Client: The target is dihydromonapterin reductase from Gammaproteobacteria: MLNHALESLLRGHGHAASDIIHITDYVVERGSDKHIAYAASKAALDNMSRSFARKLAPEIKVNAIAPSLILFNEGDDAEYRKQALDKSLMKIAPGEKEISDLIEYLFSSRYVTGRSFAVDGGRHLR

The starting nanobody, numbered sequentially along its chain, is: QVQLVESGGGSVQAGGSLRLSCAASGTTSSDFQMGWFRQAPGKEREGVAALASRFHLRYYADSVKGRFTVSLDNAKNTVYLQMNSLKPEDTALYYCAAIHGEILVFDLSHFYDYWGQGTQVTVSA

Here is the predicted structure of the unmutated complex.
Amino acid sequence: MLNHALESLLRGHGHAASDIIHITDYVVERGSDKHIAYAASKAALDNMSRSFARKLAPEIKVNAIAPSLILFNEGDDAEYRKQALDKSLMKIAPGEKEISDLIEYLFSSRYVTGRSFAVDGGRHLR
Amino acid sequence: QVQLVESGGGSVQAGGSLRLSCAASGTTSSDFQMGWFRQAPGKEREGVAALASRFHLRYYADSVKGRFTVSLDNAKNTVYLQMNSLKPEDTALYYCAAIHGEILVFDLSHFYDYWGQGTQVTVSA
Repeated sequence: MLNHALESLLRGHGHAASDIIHITDYVVERGSDKHIAYAASKAALDNMSRSFARKLAPEIKVNAIAPSLILFNEGDDAEYRKQALDKSLMKIAPGEKEISDLIEYLFSSRYVTGRSFAVDGGRHLR
Repeated sequence: QVQLVESGGGSVQAGGSLRLSCAASGTTSSDFQMGWFRQAPGKEREGVAALASRFHLRYYADSVKGRFTVSLDNAKNTVYLQMNSLKPEDTALYYCAAIHGEILVFDLSHFYDYWGQGTQVTVSA
């Protein structure tokens, strides 16, 4: 998706939104013993985010957000919920606003590009 | 197959209101970033509003901020654009567009994979 054709279109236009945000995963930093291929694909996306930040600056900022547990599904039972919360330092499922507030900051920033922002309640340290 | 169908266009006097609808089929609108674009005669297509419902994120072009509101009805799989305080400058063909995936963009029309056929909005002085 983000390749030479896209680069040509964005730079040639002189307009466009100033931001692209990739949604990765906290496992990029921590790794995963159960979902190795998934973790690898998210690591690739994380690296691409930095590469495109270099390539598209200064017209387009490119950042990544690496979430962990944000919100439970309706079907998640009490035992799953307890086990999942225990895996992070903050021990909550913060809800989608935690992500949306960060996205709003990134879109409003004039200076932040090429960064990955983990929103994982410290899980990467456990 | 994802399909987007706009409706709700029409003619209105300046200061009036219209509500555009974009009905999605073939998938759920909650898995997509939805965008509204418009194109006036002789001008380039421009972004109007975007909605990423997974993150409760809404974006608006500066020219419509405070006047237009984008929203989603999950039950009807339909995205709305409420347009208030309309001006003659808002006259355009309005398109609904969608992109599936984990990339958030605004006003980058070439990123959007799915497009409706458009609905005309005409605002007379």

Consultant: Every structure and outcome here is computed, not measured.

Client: Is Leu108 to Tyr, in the binder's CDR3, a gain or a loss for binding?

Consultant: Seemingly a wash, by prediction. Neither version settles into a reliable pose, so the starting design remains the baseline.

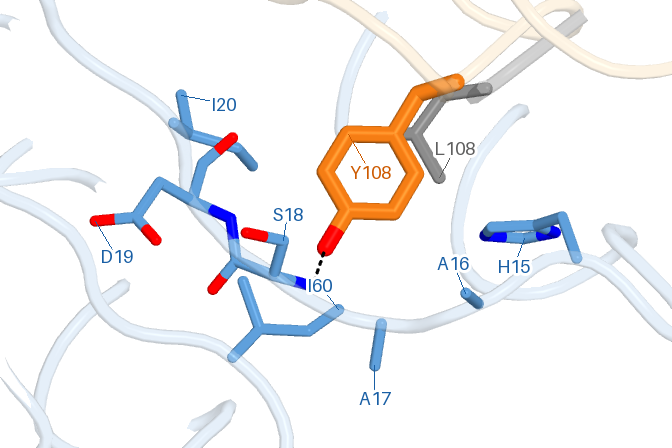
Leu108 to Tyr near target Ser18, Ile20 and Ile60, with the old side chain gray, the new orange and target residues blue. Here and below, any dashes link polar atoms that lie close in one sampled model; the description keeps to bonds found in a majority of the models.

Client: What does Phe111 to Asp, also in CDR3, do to engagement?

Consultant: Engagement is predicted to weaken. An aromatic ring gives way to a charge, but without a trustworthy pose no contact explains the loss.

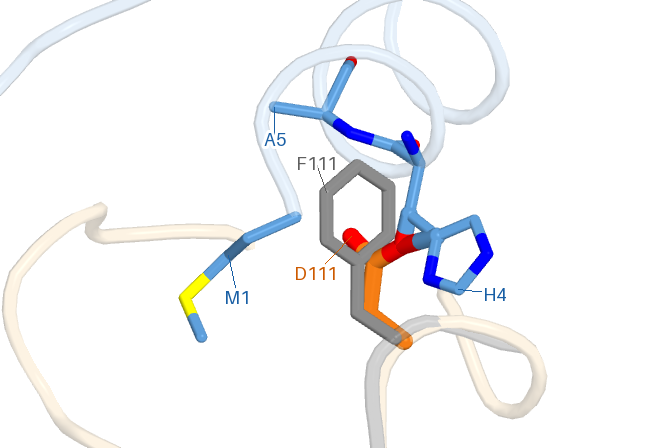
Phe111 to Asp near target Met1, His4 and Ala5.

Client: With Glu102 to Asp and Ile103 to Thr in CDR3, does the binder hold on as well?

Consultant: Even better, the model suggests, and this becomes the baseline. A defined pose appears: Asp102 forms a backbone-to-backbone hydrogen bond with target Ile23 and a salt bridge with target Lys42, while Thr103 rests against target His22. CDR3 seems to pair with a target strand, though neither mutation can claim the credit alone.

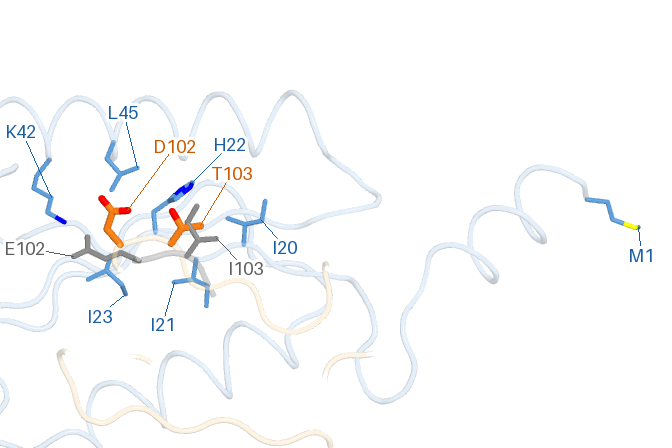
Glu102 to Asp and Ile103 to Thr near target His22, Ile23 and Lys42.

Client: Is the neighboring Leu104 to Ile mutant tighter or looser?

Consultant: Predicted tighter, and it carries forward. Like leucine, isoleucine hydrogen-bonds through its backbone to target Ile21 and touches target Ile21 and Ile23, though it loses target Ile103. Its beta-branching may suit the strand pairing. The pose also shifts: in CDR2, Arg54 gains a salt bridge to target Glu96, Phe55 reaches target Ile103 and Leu57 meets target Glu104, while Tyr59 leaves target Phe107.

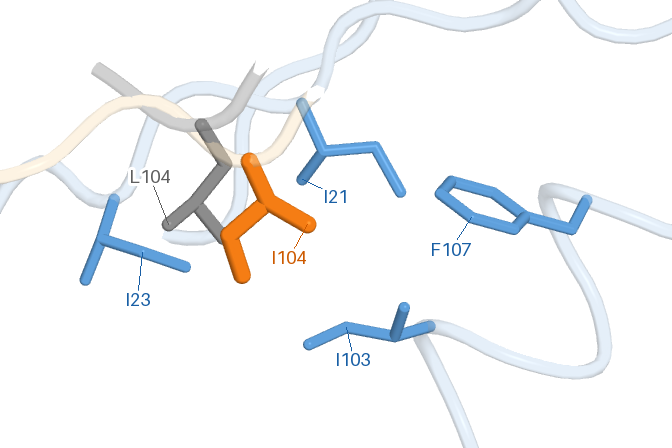
Leu104 to Ile near target Ile21, Ile23, Ile103 and Phe107.

Client: What happens to affinity with Leu57 to Asn in CDR2 and His110 to Leu in CDR3?

Consultant: Predicted affinity rises, giving a new baseline. Leu57 simply lies against the target helix at Ser100, Ile103 and Glu104. Asn57 still packs there and adds hydrogen bonds to the Ser100 backbone and Glu104, plausibly a better match for this partly polar surface. Leu110 loses histidine's contact with target Leu9. Binder Ile104 gains target Phe107, and Arg54 loses its salt bridge. The two mutations' contributions aren't separated.

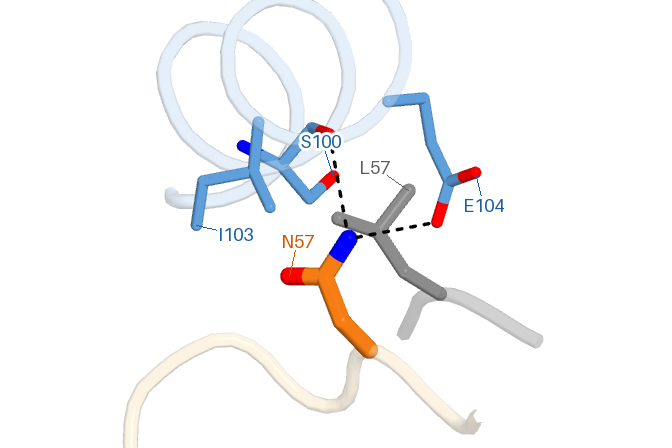
Leu57 to Asn near target Ser100, Ile103 and Glu104.

Client: Is Asn57 to Ser with Leu110 to Glu bad news?

Consultant: Yes, very bad news for predicted binding. The shorter serine only grazes the helix and loses both hydrogen bonds. Glu110 picks up target Leu9 and a hydrogen bond to target His15, but binder Phe55 loses target Ile103 and binder Ile104 loses target Phe107.

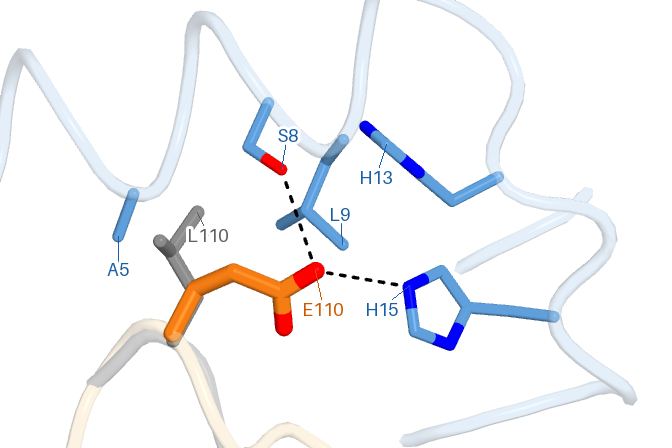
Leu110 to Glu near target Leu9 and His15.

Client: Is Leu110 to Glu alone a gain or a loss?

Consultant: Apparently neither in the model, so the baseline stays. Leucine has no lasting contact, and glutamate only brushes target Ala5, Ser8 and Leu9. That points to Ser57 as the previous mutant's problem.

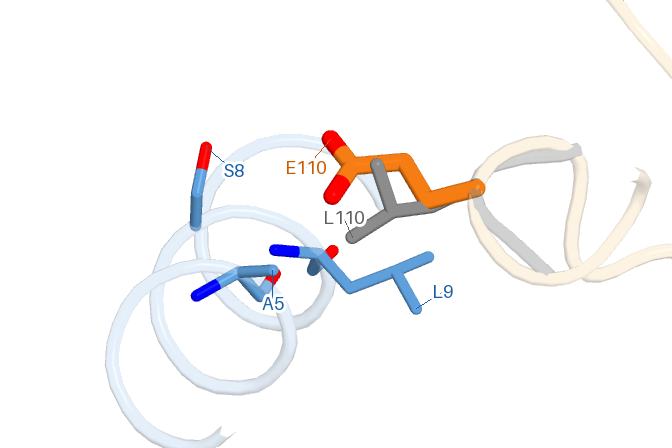
Leu110 to Glu near target Ala5, Ser8 and Leu9.

Client: How does Leu110 to Glu with Phe111 to Tyr affect engagement?

Consultant: No real change is expected. Glu110 finds no steady partner, and Tyr111 packs against target Ile20 as phenylalanine does, suggesting the ring matters and the hydroxyl is tolerated.

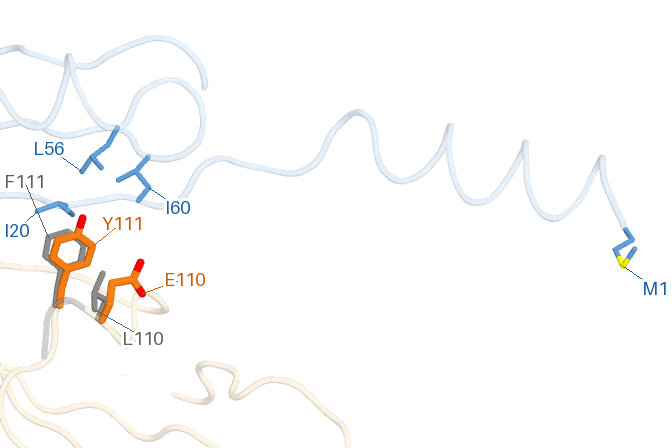
Leu110 to Glu and Phe111 to Tyr near target Ile20, Leu56 and Ile60.

Client: With Ile104 to Glu and Leu110 to Tyr, does it still hold on?

Consultant: Far less well, by prediction, and the pose becomes uncertain. Binder Ile104 sits against target Ile21, Ile23 and Phe107, where burying a charge should be costly. That is the likelier cause, though Tyr110 isn't tested separately.

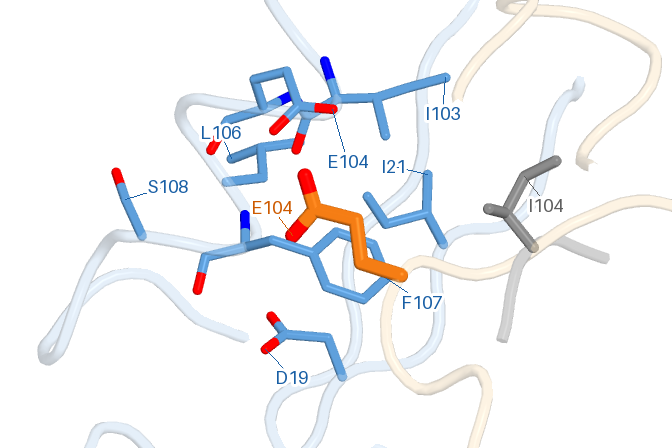
Ile104 to Glu, overlaid on the baseline pose, near target Ile21, Ile103 and Phe107.

Client: Is Phe55 to Met in CDR2 with Ser109 to Ala in CDR3 tighter or looser?

Consultant: Predicted much looser. Phe55 spans target Ile23, Ile99, Ser100 and Ile103, whereas methionine keeps only Ile99 and Ile103. Position 109 has no steady contact either way, so I suspect the loss of the broad ring.

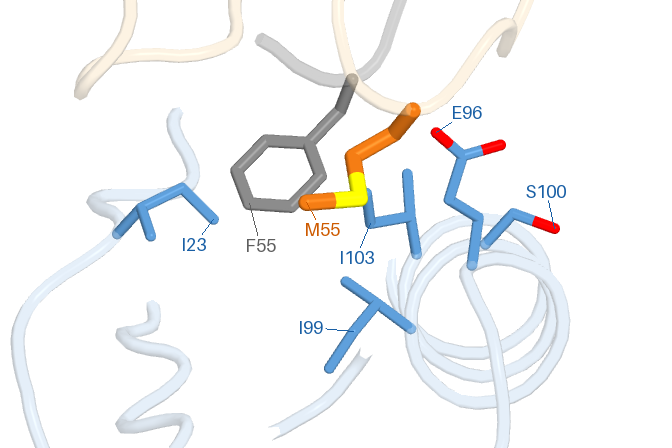
Phe55 to Met near target Ile23, Ile99, Ser100 and Ile103.

Client: What happens to affinity with Arg54 to Ser in CDR2 and Phe106 to Leu in CDR3?

Consultant: Computed affinity falls sharply, and no reliable pose remains. Arg54 only skims target Ile23 and Glu96, and Phe106 skims target Phe107, so these contacts don't explain the collapse.

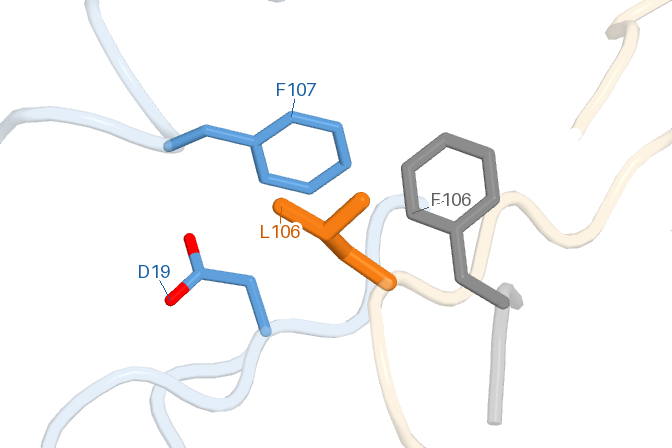
Phe106 to Leu near target Asp19 and Phe107.

Client: Is Gly101 to Lys with Ile104 to Arg, both in CDR3, bad news?

Consultant: Yes, the predicted loss is large, with no dependable pose. Arg104 brings a charge to the hydrophobic patch that isoleucine fills. Gly101 lies just beside target Ile23, where lysine might crowd the loop. Either could be responsible.

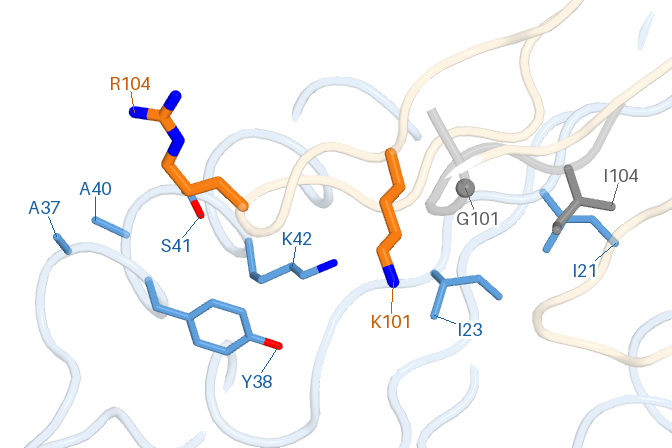
Gly101 to Lys and Ile104 to Arg, overlaid on the baseline pose, near target Ile21, Ile23 and Lys42.

Client: Is Leu110 to Ile with Phe111 to Lys a gain or a loss?

Consultant: Seemingly a heavy loss in the model. Ile110 gains target Ala5 and Leu9, but Lys111 gives up target Ile20 and merely brushes target Ser8. The pose shifts, and binder Leu108 loses target Ser18, Ile20 and Ile60. Removing the ring may undo that hydrophobic cluster.

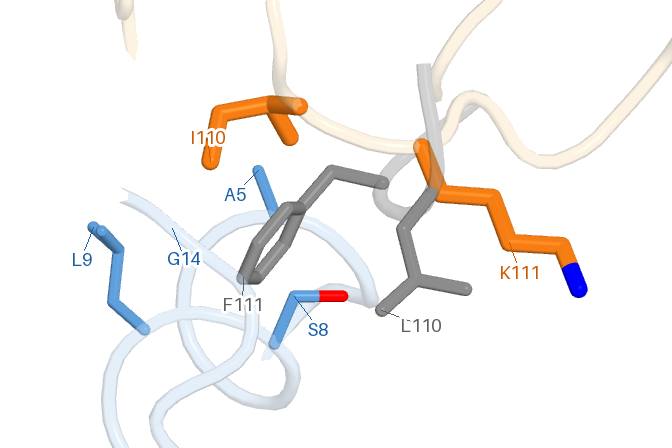
Leu110 to Ile and Phe111 to Lys near target Ala5, Ser8 and Leu9.

Client: What does Gln33 to Thr in CDR1 with Leu110 to Glu do to engagement?

Consultant: Stronger engagement is predicted, making this the baseline. Glu110 now lies against target Ala5 and Leu9, while neither residue at 33 steadily touches the target. Since Glu110 alone is neutral, Thr33 seems to help indirectly, perhaps by shaping the loops. The contacts don't show how.

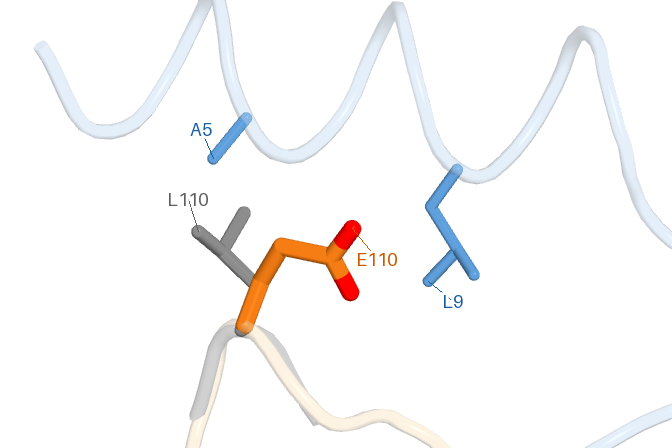
Leu110 to Glu near target Ala5 and Leu9.

Client: With Asp102 back to Glu, does it hold on as well?

Consultant: About as well, the prediction says, so Asp102 stays. Glutamate keeps the backbone bond to target Ile23 and the salt bridge to target Lys42. It adds target Leu45, while binder Leu108 loses target Leu9 and Glu110 loses target Ala5. Either acid serves, hinting that Thr103 matters more in their earlier joint gain.

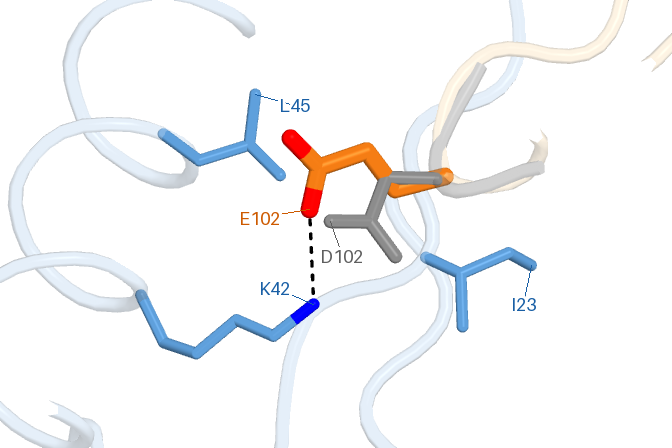
Asp102 to Glu near target Ile23, Lys42 and Leu45.

Client: Is Phe55 to Ile with Gly101 to Asn tighter or looser?

Consultant: Much looser, as modelled. Ile55 keeps only target Ile99 from the ring's wide footprint, and Asn101, like glycine, hardly meets target Ile23. The pose moves, costing Asn57 its hydrogen bonds and Asp102 its salt bridge, and bringing binder Arg54 near the like-charged target Lys42. This echoes Met55, though Asn101 may contribute.

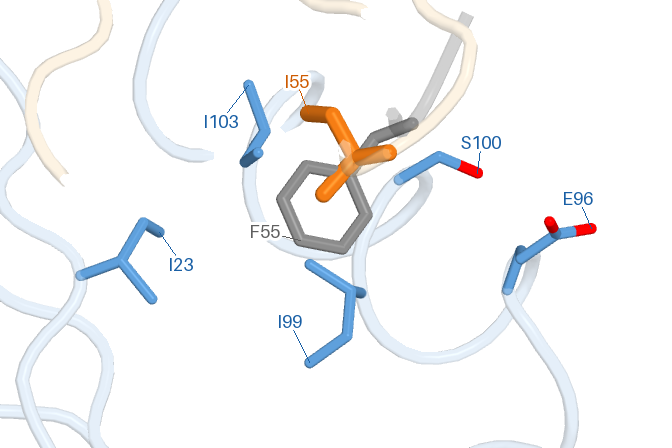
Phe55 to Ile near target Ile23, Glu96, Ile99, Ser100 and Ile103.

Client: What happens to affinity with Arg54 to Tyr and Phe111 to Ser?

Consultant: Predicted affinity falls. Tyr54, like arginine, remains marginal near target Glu96, while little Ser111 only grazes target Ile20. That lost packing is the likelier cause, though it isn't isolated.

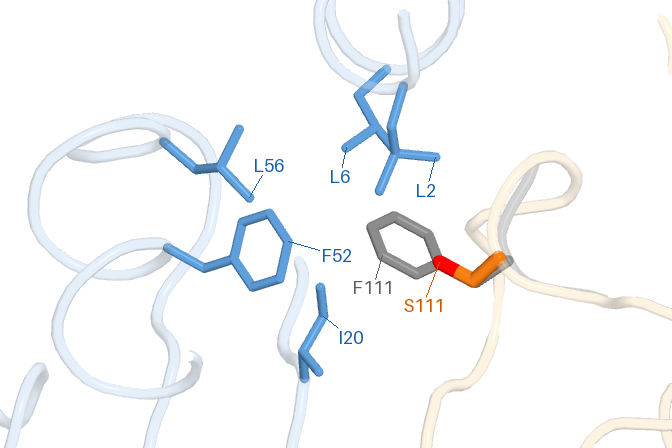
Phe111 to Ser near target Leu2, Ile20 and Phe52.

Client: Which design is best overall?

Consultant: The one carrying Thr33, Asn57, Asp102, Thr103, Ile104 and Glu110. It has a confident modelled interface and is predicted to bind far better than the start: QVQLVESGGGSVQAGGSLRLSCAASGTTSSDFTMGWFRQAPGKEREGVAALASRFHNRYYADSVKGRFTVSLDNAKNTVYLQMNSLKPEDTALYYCAAIHGDTIVFDLSEFYDYWGQGTQVTVSA

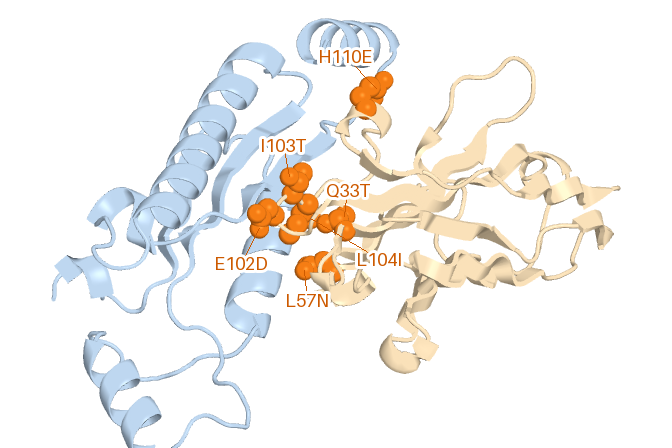
The final complex, with the target pale blue, the binder pale orange and changed side chains as orange spheres.

Client: What does this target want from a binder?

Consultant: The predictions favor a CDR3 that pairs backbone to backbone with target Ile21 and Ile23. Along it, they favor an acid at binder 102 for target Lys42, threonine at 103 against target His22, and hydrophobic isoleucine at 104. Binder Val105, Leu108 and an aromatic at 111 cover target Ile20, while Asp107 hydrogen-bonds to target Ser18.

On the target helix, they favor a broad ring at binder 55, asparagine at 57 for target Ser100 and Glu104, and Tyr59 against target Phe107. Binder 110 is more forgiving, with glutamate favored alongside Thr33.

They argue against charge at binder 104, losing the ring at 55 or 111, and shortening 57 to serine. Replacing Arg54, Gly101 or Phe106 also looks risky, although most of these warnings rest on paired mutations.